# Designing a nanobody against a TRM112-like protein

The target is the multifunctional methyltransferase subunit TRM112-like protein from Culicomorpha.

Target sequence: MKVKEVSGNREAVKMKLLTYNFLTSKCIRGVKVGYPLKLHVQEKKEVQAEFSPEFITKTLPRLEWPAIYAAAQVMNCSENLPQELSESMTQDQDFLKQVHHVLLEIDIVKGNLECPETGRLFPITDGIPNMLLNEHEV

Starting nanobody, numbered sequentially rather than by an antibody scheme: DVQLVESGGGLVQPGGSLRLSCVASGFQPVLYVMGWVRQAPGKGLEWVSEIDPRLDTDYADSVKGRFAISRDNAKNTLYLQMNRLKPEDTAVYYCARGEPMEDDFDYAGQGTQVTVSS

The predicted pose of the binder on its target:
């Protein structure tokens, strides 16, 4: 693991499916799984991001693919995605570009993330999910 | 503005314990990989531990079993519990933040001094 410092402010990163892959509600008292969160999209926006096949190949094994596929269905962007991954797909540039698009090129601007066990809602406003819990919830 | 403020350092005898705290502001720590790095006198930066948005933790071999990272999502605070401290653990400890899929931290605080000495 390397440590580097980057000058400038790195704020305002918008919610994408790559972000969604890592979010849980396990911090809520009594929640055992808290993953995947149920995704409710009210507004989304297409954006462009630089394609790196090396980054996508590194990222694939770190995805919970069933959760990503289901979220892509909610986002109406699952048409060219396989329901299950196979090892040979990392050699398919068109597949890697499709994953790149789904993970990184759609901002979720407005909506909610919902705990699958308790129904607790985490609003997404202007592309930013509010994951903060109250003291009584932890 | 992104800010990370460490506290809890001090002088402790070998075998002792300390708990470091890091208060974050300007961002939500739960969305990031949070971690601790340290710098011993005259040495480079050494990665110590990290916790990701799923609460998965990882540790350097030199501290595994002795240190425990955690966070309190309601207080935007990251902790490092350090037990069975050794003189080799003497360093300035920095709280750090990184993007989940990046291999590097992009922000670090000012640090807190930990000195383990007889």
């Amino acid at each position: 693991m390397k440590v580097k410092e980057v000058s400038g402010n790195r704020e305002a990163v918008k919610m994408k499916l790559l972000t969604y892959n890592f979010l849980t509600s396990k911090c809520i008292r009594g929640v055992k799984v808290g993953y995947p969160l149920k995704l409710h999209v009210q507004e989304k926006k297409e954006v462009q991001a630089e394609f790196s096949p090396e980054f996508i190949t590194k990222t694939l094994p770190r995805l919970e693919w069933p959760a990503i596929y289901a979220a892509a269905q909610v986002m109406n962007c699952s048409e060219n995605l396989p329901q299950e991954l196979s090892e040979s797909m990392t050699q398919d540039q068109d597949f890697l570009k499709q994953v790149h698009h789904v993970l990184l090129e759609i901002d979720i601007v407005k909506g909610n993330l919902e705990c699958p066990e308790t129904g607790r809602l985490f609003p997404i406003t202007d592309g930013i999910p509010n994951m903060l819990l109250n003291e009584h919830e932890v | 503005d992104v800010q990370l403020v460490e506290s809890g350092g001090g002088l402790v005898q070998p075998g002792g314990s300390l708990r470091l705290s890091c208060v974050a502001s300007g961002f939500q720590p739960v969305l990031y990989v949070m971690g601790w790095v340290r710098q011993a006198p005259g040495k480079g930066l050494e990665w110590v531990s990290e916790i990701d948005p799923r609460l998965d933790t990882d540790y350097a071999d030199s501290v595994k079993g002795r240190f425990a990272i955690s966070r309190d999502n309601a207080k935007n605070t990251l902790y490092l519990q350090m037990n069975r401290l050794k003189p080799e653990d003497t360093a300035v400890y920095y709280c750090a933040r990184g993007e989940p899929m990046e291999d590097d931290f992009d922000y670090a605080g000012q640090g807190t001094q930990v000195t383990v000495s007889s």

Every structure and every effect on binding described here is a computer prediction, with nothing measured in the laboratory.

## Round 1: p.Met101Glu

The starting design is our first baseline. Its Met101 lies against target Leu18, Phe22, Phe55, Thr59 and Arg62. How is binding affected by a glutamate there?

Prediction: Negatively. The variant cannot be placed reliably, so its contacts are unknown. A charged group probably sits poorly in this largely hydrophobic patch, even with target Arg62 nearby. We keep methionine.

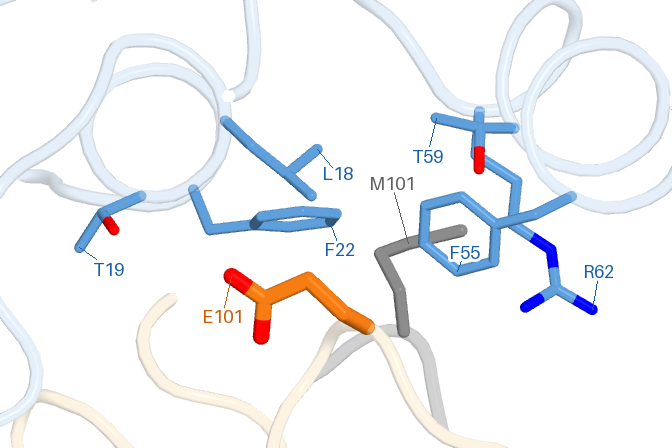
The p.Met101Glu variant laid onto the earlier pose, with the old side chain gray, the new one orange, and target residues including Leu18, Phe22 and Phe55 blue. The close-ups each come from a single predicted structure, whose polar contacts are dashed; a bond that most other predictions lack is treated as absent in the text.

## Round 2: p.Asp104Glu

Binder Asp104 only grazes target Lys2 and Lys4. Can you tell whether lengthening it to glutamate affects binding?

Prediction: It doesn't appear to. Glu104 reaches target Lys4 and forms a salt bridge, but the attraction may only repay the cost of shedding water and restraining flexible side chains. The baseline stands.

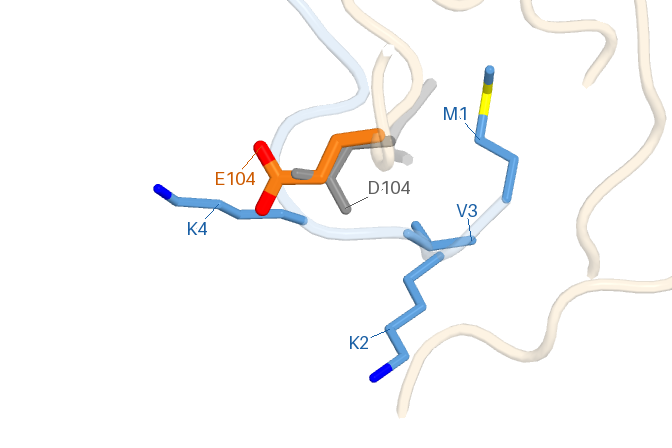
The p.Asp104Glu change beside target Lys2 and Lys4.

## Round 3: p.Leu55Trp

Binder Leu55 rests on Lys26 and Cys27 in a target loop. Does a bulky tryptophan undermine what the baseline already does well?

Prediction: No, it keeps pace. Trp55 touches the same residues, which suggests room for a large ring but nothing more for it to grip. Leucine stays.

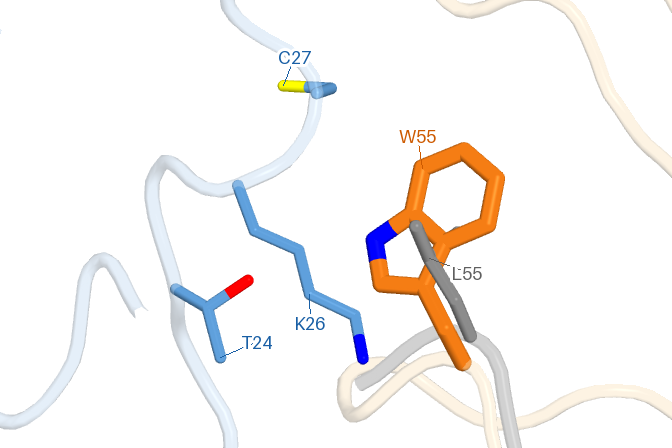
The p.Leu55Trp change with target Thr24, Lys26 and Cys27.

## Round 4: p.Asp104Ser

Return to binder Asp104, at the fringe of target Lys2 and Lys4. Before a serine goes on the order sheet, does it hurt binding?

Prediction: No, it is essentially neutral, although the variant's pose is too uncertain to describe. Together with the glutamate result, this hints that neither charge nor reach matters much here. We retain aspartate.

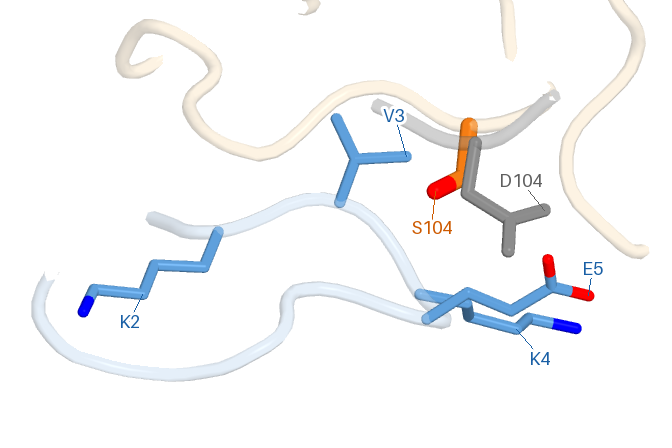
The p.Asp104Ser change near target Lys2, Val3, Lys4 and Glu5.

## Round 5: p.Pro100Ile

Binder Pro100 touches Phe22 on a target helix. With isoleucine in its place, would you say the nanobody attaches better than before?

Prediction: Yes, far better. Ile100 keeps target Phe22 and adds Thr19. Elsewhere, binder Asp52 meets target Phe22 and forms a salt bridge with Arg62, while binder Gln28 reaches target Leu132. Binder Arg54 and Leu55 give up some contacts.

A branched hydrophobic side chain probably covers the helix better, and removing proline's backbone restraint may let the binder loop settle. This becomes the baseline.

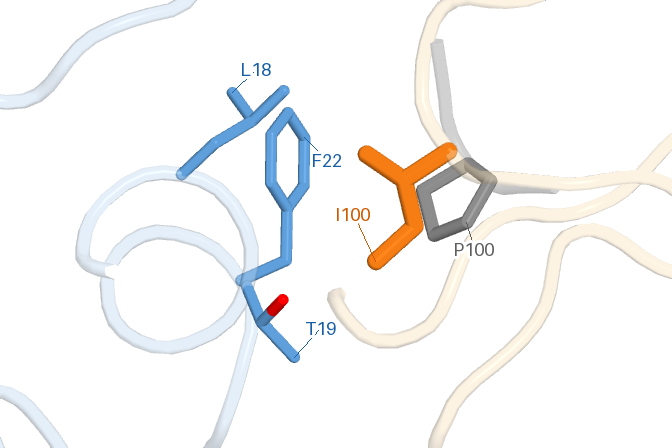
The p.Pro100Ile change with target Leu18, Thr19 and Phe22.

## Round 6: p.Leu31Phe/p.Asp106Ala

Binder Leu31 sits against target Leu23 and Pro129, and binder Asp106 now touches target Arg10. How is binding affected when they become phenylalanine and alanine, respectively?

Prediction: Very negatively. Phe31 keeps the old partners and adds target Val13, Thr19 and Met131, while Ala106 touches target Val6. However, the pose shifts, and the losses include the salt bridge from binder Asp52 to target Arg62.

The larger ring may push the nanobody out of position, but we cannot separate the two changes. Neither is kept.

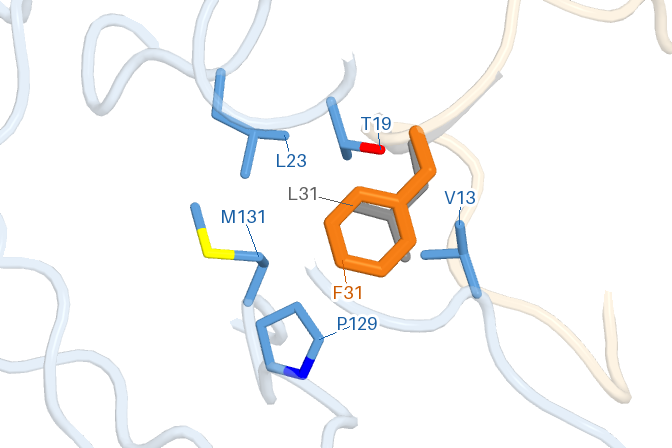
The p.Leu31Phe change among target Val13, Thr19, Leu23, Pro129 and Met131.

## Round 7: p.Arg54Lys

Binder Arg54 lies on target Phe22, pairs with Glu64 and hydrogen-bonds to the backbone of Arg62, despite their like charges. Can you tell whether lysine, also positive, affects binding?

Prediction: It seems to, and binding weakens sharply. Lys54 keeps target Phe22 and the Glu64 salt bridge, but the backbone hydrogen bond disappears and the nanobody moves. Arginine's reach and its broad, hydrogen-bonding tip apparently supply something that charge alone cannot. Arginine stays.

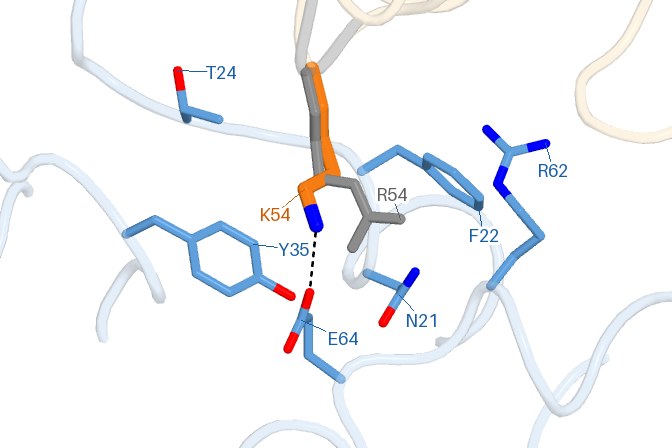
The p.Arg54Lys change with target residues including Phe22, Arg62 and Glu64.

## Round 8: p.Val30Ile

Binder Val30 leans on target Met131. Does the slightly larger isoleucine undermine the baseline's hold?

Prediction: No, it holds about as well. Ile30 still meets only target Met131, so the extra carbon probably buries little new surface. We keep valine.

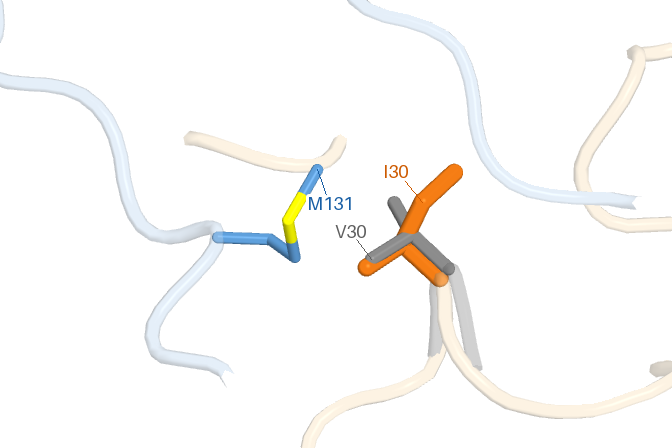
The p.Val30Ile change beside target Met131.

## Round 9: p.Gln28Ile

Binder Gln28 hydrogen-bonds to the target backbone at Pro129 and Met131, and touches Asn130 and Leu132 in the same loop. Before we order an isoleucine version, does it hurt binding?

Prediction: Yes, binding suffers badly. No trustworthy pose emerges. Isoleucine's side chain cannot form hydrogen bonds, so the likely cost is glutamine's polar attachment to this loop. The baseline is unchanged.

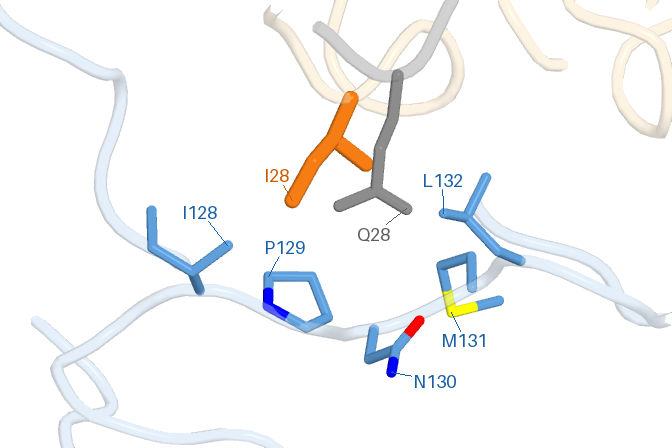
The p.Gln28Ile change by the target loop from Ile128 to Leu132.

## Round 10: p.Leu31Asp

Consider binder Leu31 again, against target Leu23 and Pro129. Would you say the nanobody attaches better with aspartate there?

Prediction: No, it attaches far less well. Its placement is too doubtful for us to read contacts. Aspartate resembles leucine in outline, but burying its charge between nonpolar residues is probably costly. We discard the change.

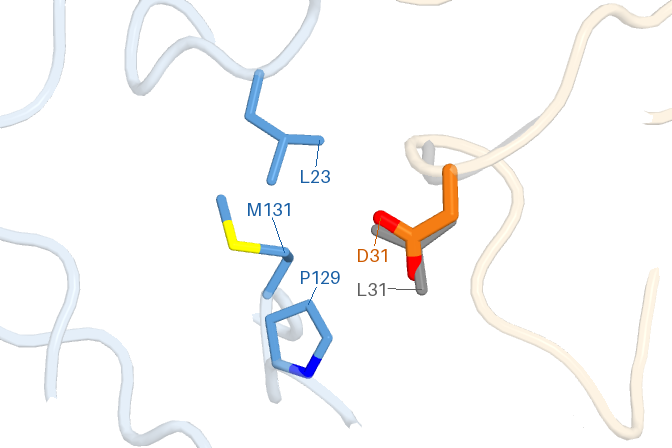
The p.Leu31Asp variant laid onto the earlier pose, with target Leu23, Pro129 and Met131.

## Round 11: p.Leu31Val

Valine offers a shorter hydrophobic side chain where binder Leu31 meets target Leu23 and Pro129. How is binding affected this time?

Prediction: Negatively. Val31 touches target Thr19 and Leu23 but misses Pro129, and binder Gln28 loses its hydrogen bond to that proline's backbone. The position seems to call for leucine's length as well as its nonpolar character, so leucine remains.

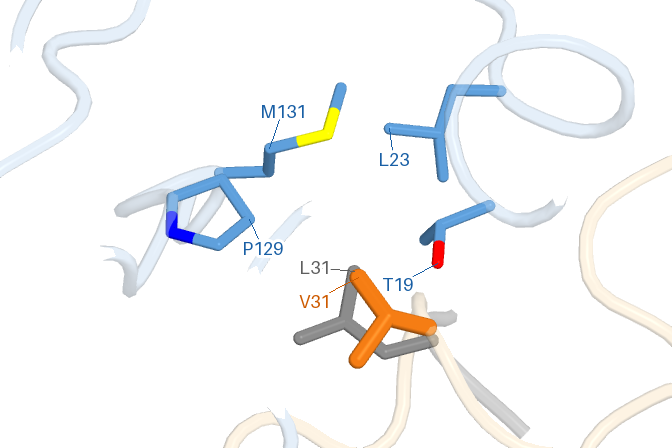
The p.Leu31Val change with target Thr19, Leu23, Pro129 and Met131.

## Round 12: p.Pro29Leu

Binder Pro29 makes no lasting contact with the target. Can you tell whether changing it to leucine affects binding?

Prediction: It seems to, and binding improves. Leu29 has no consistent partner either, so its own contacts do not explain the gain. Binder Arg54 gains a hydrogen bond to the backbone of target Asn21, and binder Leu55 and Ala74 reach target Cys27 and Glu135, respectively, while some other contacts lapse.

Removing proline may let the surrounding loops adjust. This design is the new baseline.

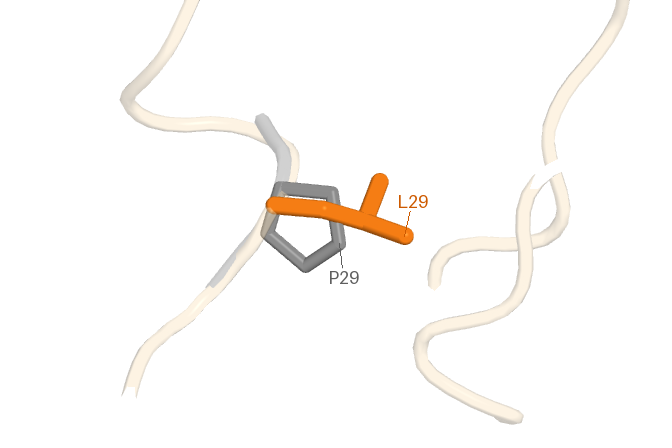
The p.Pro29Leu change, with no target residue close enough to draw.

## Round 13: p.Glu102Arg/p.Asp106Glu

Binder Glu102 just brushes target Phe55, and binder Asp106 currently rests on target Val6. Does putting arginine at 102 and glutamate at 106 undermine what the baseline does well?

Prediction: No, it builds on it. Arg102 settles against target Phe55, while Glu106 keeps target Val6 and forms a salt bridge with Arg10. Binder Asp103 also gains a backbone hydrogen bond with target Lys2.

Arginine often pairs well with aromatic rings, and glutamate reaches farther than aspartate, so either or both could be responsible. Both enter the baseline.

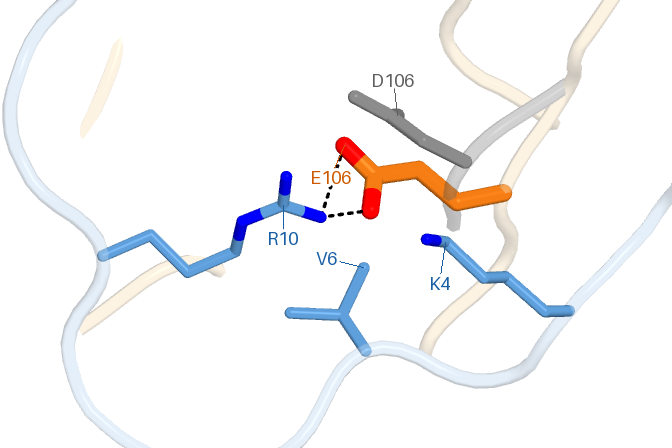
The p.Asp106Glu change with target Lys4, Val6 and Arg10.

## Round 14: p.Met101Gly

Binder Met101 now nestles among target Phe22, Phe55, Lys58, Thr59 and Arg62, with its backbone hydrogen-bonded to that lysine. Before glycine goes on the order sheet, does it hurt binding?

Prediction: Yes, binding suffers greatly. Gly101 only skims target Leu18 and Phe55, and binder Arg102 loses target Phe55. Removing the side chain probably leaves the patch unfilled and the loop looser. We keep methionine.

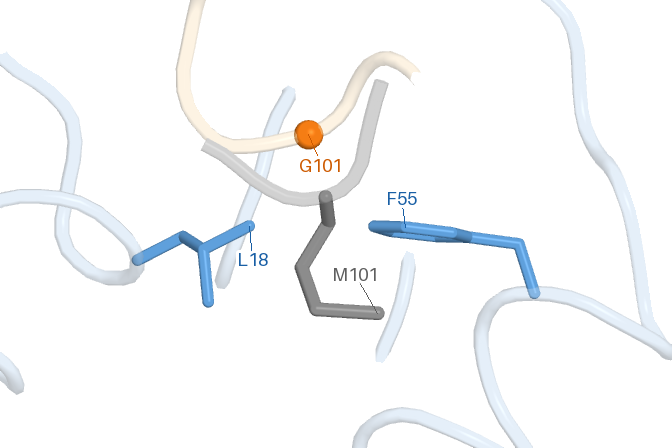
The p.Met101Gly change near target Leu18 and Phe55, with the old binder laid onto the new pose.

## Round 15: p.Arg54Trp

In this baseline, binder Arg54 touches target Phe22 and Thr24, pairs with Glu64, and hydrogen-bonds through its backbone to Lys26. Would you say the nanobody attaches better with tryptophan?

Prediction: No, it attaches much less well. Trp54 lies against target Leu18, Phe22 and Arg62 in a shifted pose, without the links to Glu64 and Lys26. As with lysine, the movement suggests that arginine helps set the nanobody's orientation. The change is dropped.

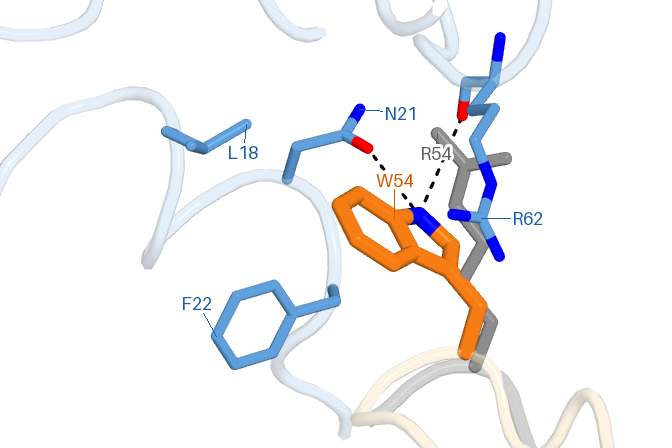
The p.Arg54Trp change near target Leu18, Asn21, Phe22 and Arg62, with the old binder laid onto the new pose.

## Round 16: p.Asp52Tyr

Binder Asp52 forms a salt bridge with target Arg62. How is binding affected by tyrosine in its place?

Prediction: Negatively, and by a wide margin. Tyr52 presses against target Phe22 and Arg62, and binder Glu50 and Asp58 take over pairing with that arginine. Farther away, binder Gln28 loses its links to target Asn130 and Leu132. The ring may force a rearrangement that the replacement salt bridges cannot repay. Aspartate stays.

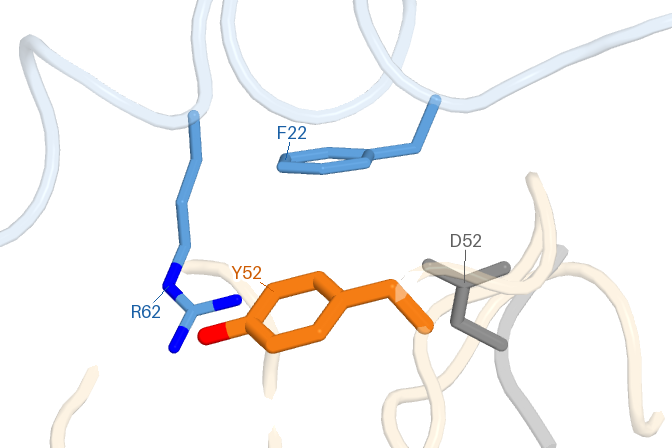
The p.Asp52Tyr change with target Phe22 and Arg62.

## The final design: p.Pro29Leu/p.Pro100Ile/p.Glu102Arg/p.Asp106Glu

The best design is the baseline from round 13. It is predicted to bind far better than the starting nanobody, and its interface is modelled with confidence.

Final sequence: DVQLVESGGGLVQPGGSLRLSCVASGFQLVLYVMGWVRQAPGKGLEWVSEIDPRLDTDYADSVKGRFAISRDNAKNTLYLQMNRLKPEDTAVYYCARGEIMRDDFEYAGQGTQVTVSS

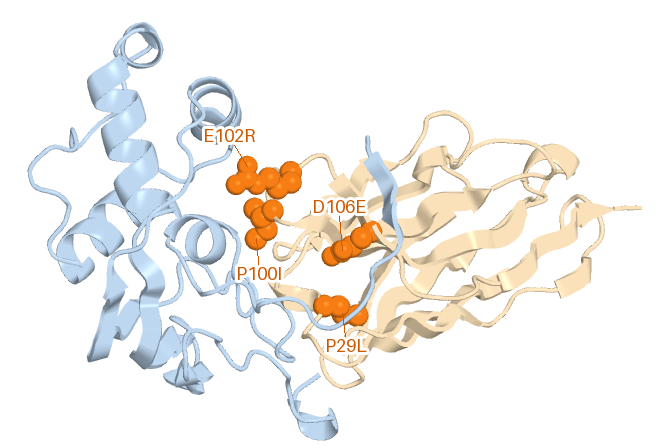
The final complex, with the target pale blue, the binder pale orange and the side chains that differ from the start as orange spheres.

## What does this target want from a binder?

The predictions favor hydrophobic cover for the target helices bearing Leu18, Phe22 and Phe55, supplied by binder Ile100 and Met101. Alongside, they favor specific charged partners: binder Asp52 for target Arg62, and binder Arg54 for target Glu64.

At the target loop from Pro129 to Leu132, they favor a hydrogen-bonding glutamine at binder position 28 and a medium-sized, nonpolar leucine at 31. Leucine in place of proline at 29 appears to help indirectly.

Binder Asp103, Phe105 and Tyr107 hold the target's N-terminal strand through modelled backbone hydrogen bonds. Binder Arg102 and Glu106, facing target Phe55 and Arg10, are favored as a pair. The changes tried at binder positions 30, 55 and 104 make little predicted difference.

On the binder, the predictions argue against acids at 31 or 101, shortened side chains at those sites, isoleucine at 28, tyrosine at 52, and lysine or tryptophan at 54. They favor judging the interface as a whole, since a new contact can come at the expense of those that already hold the nanobody in place.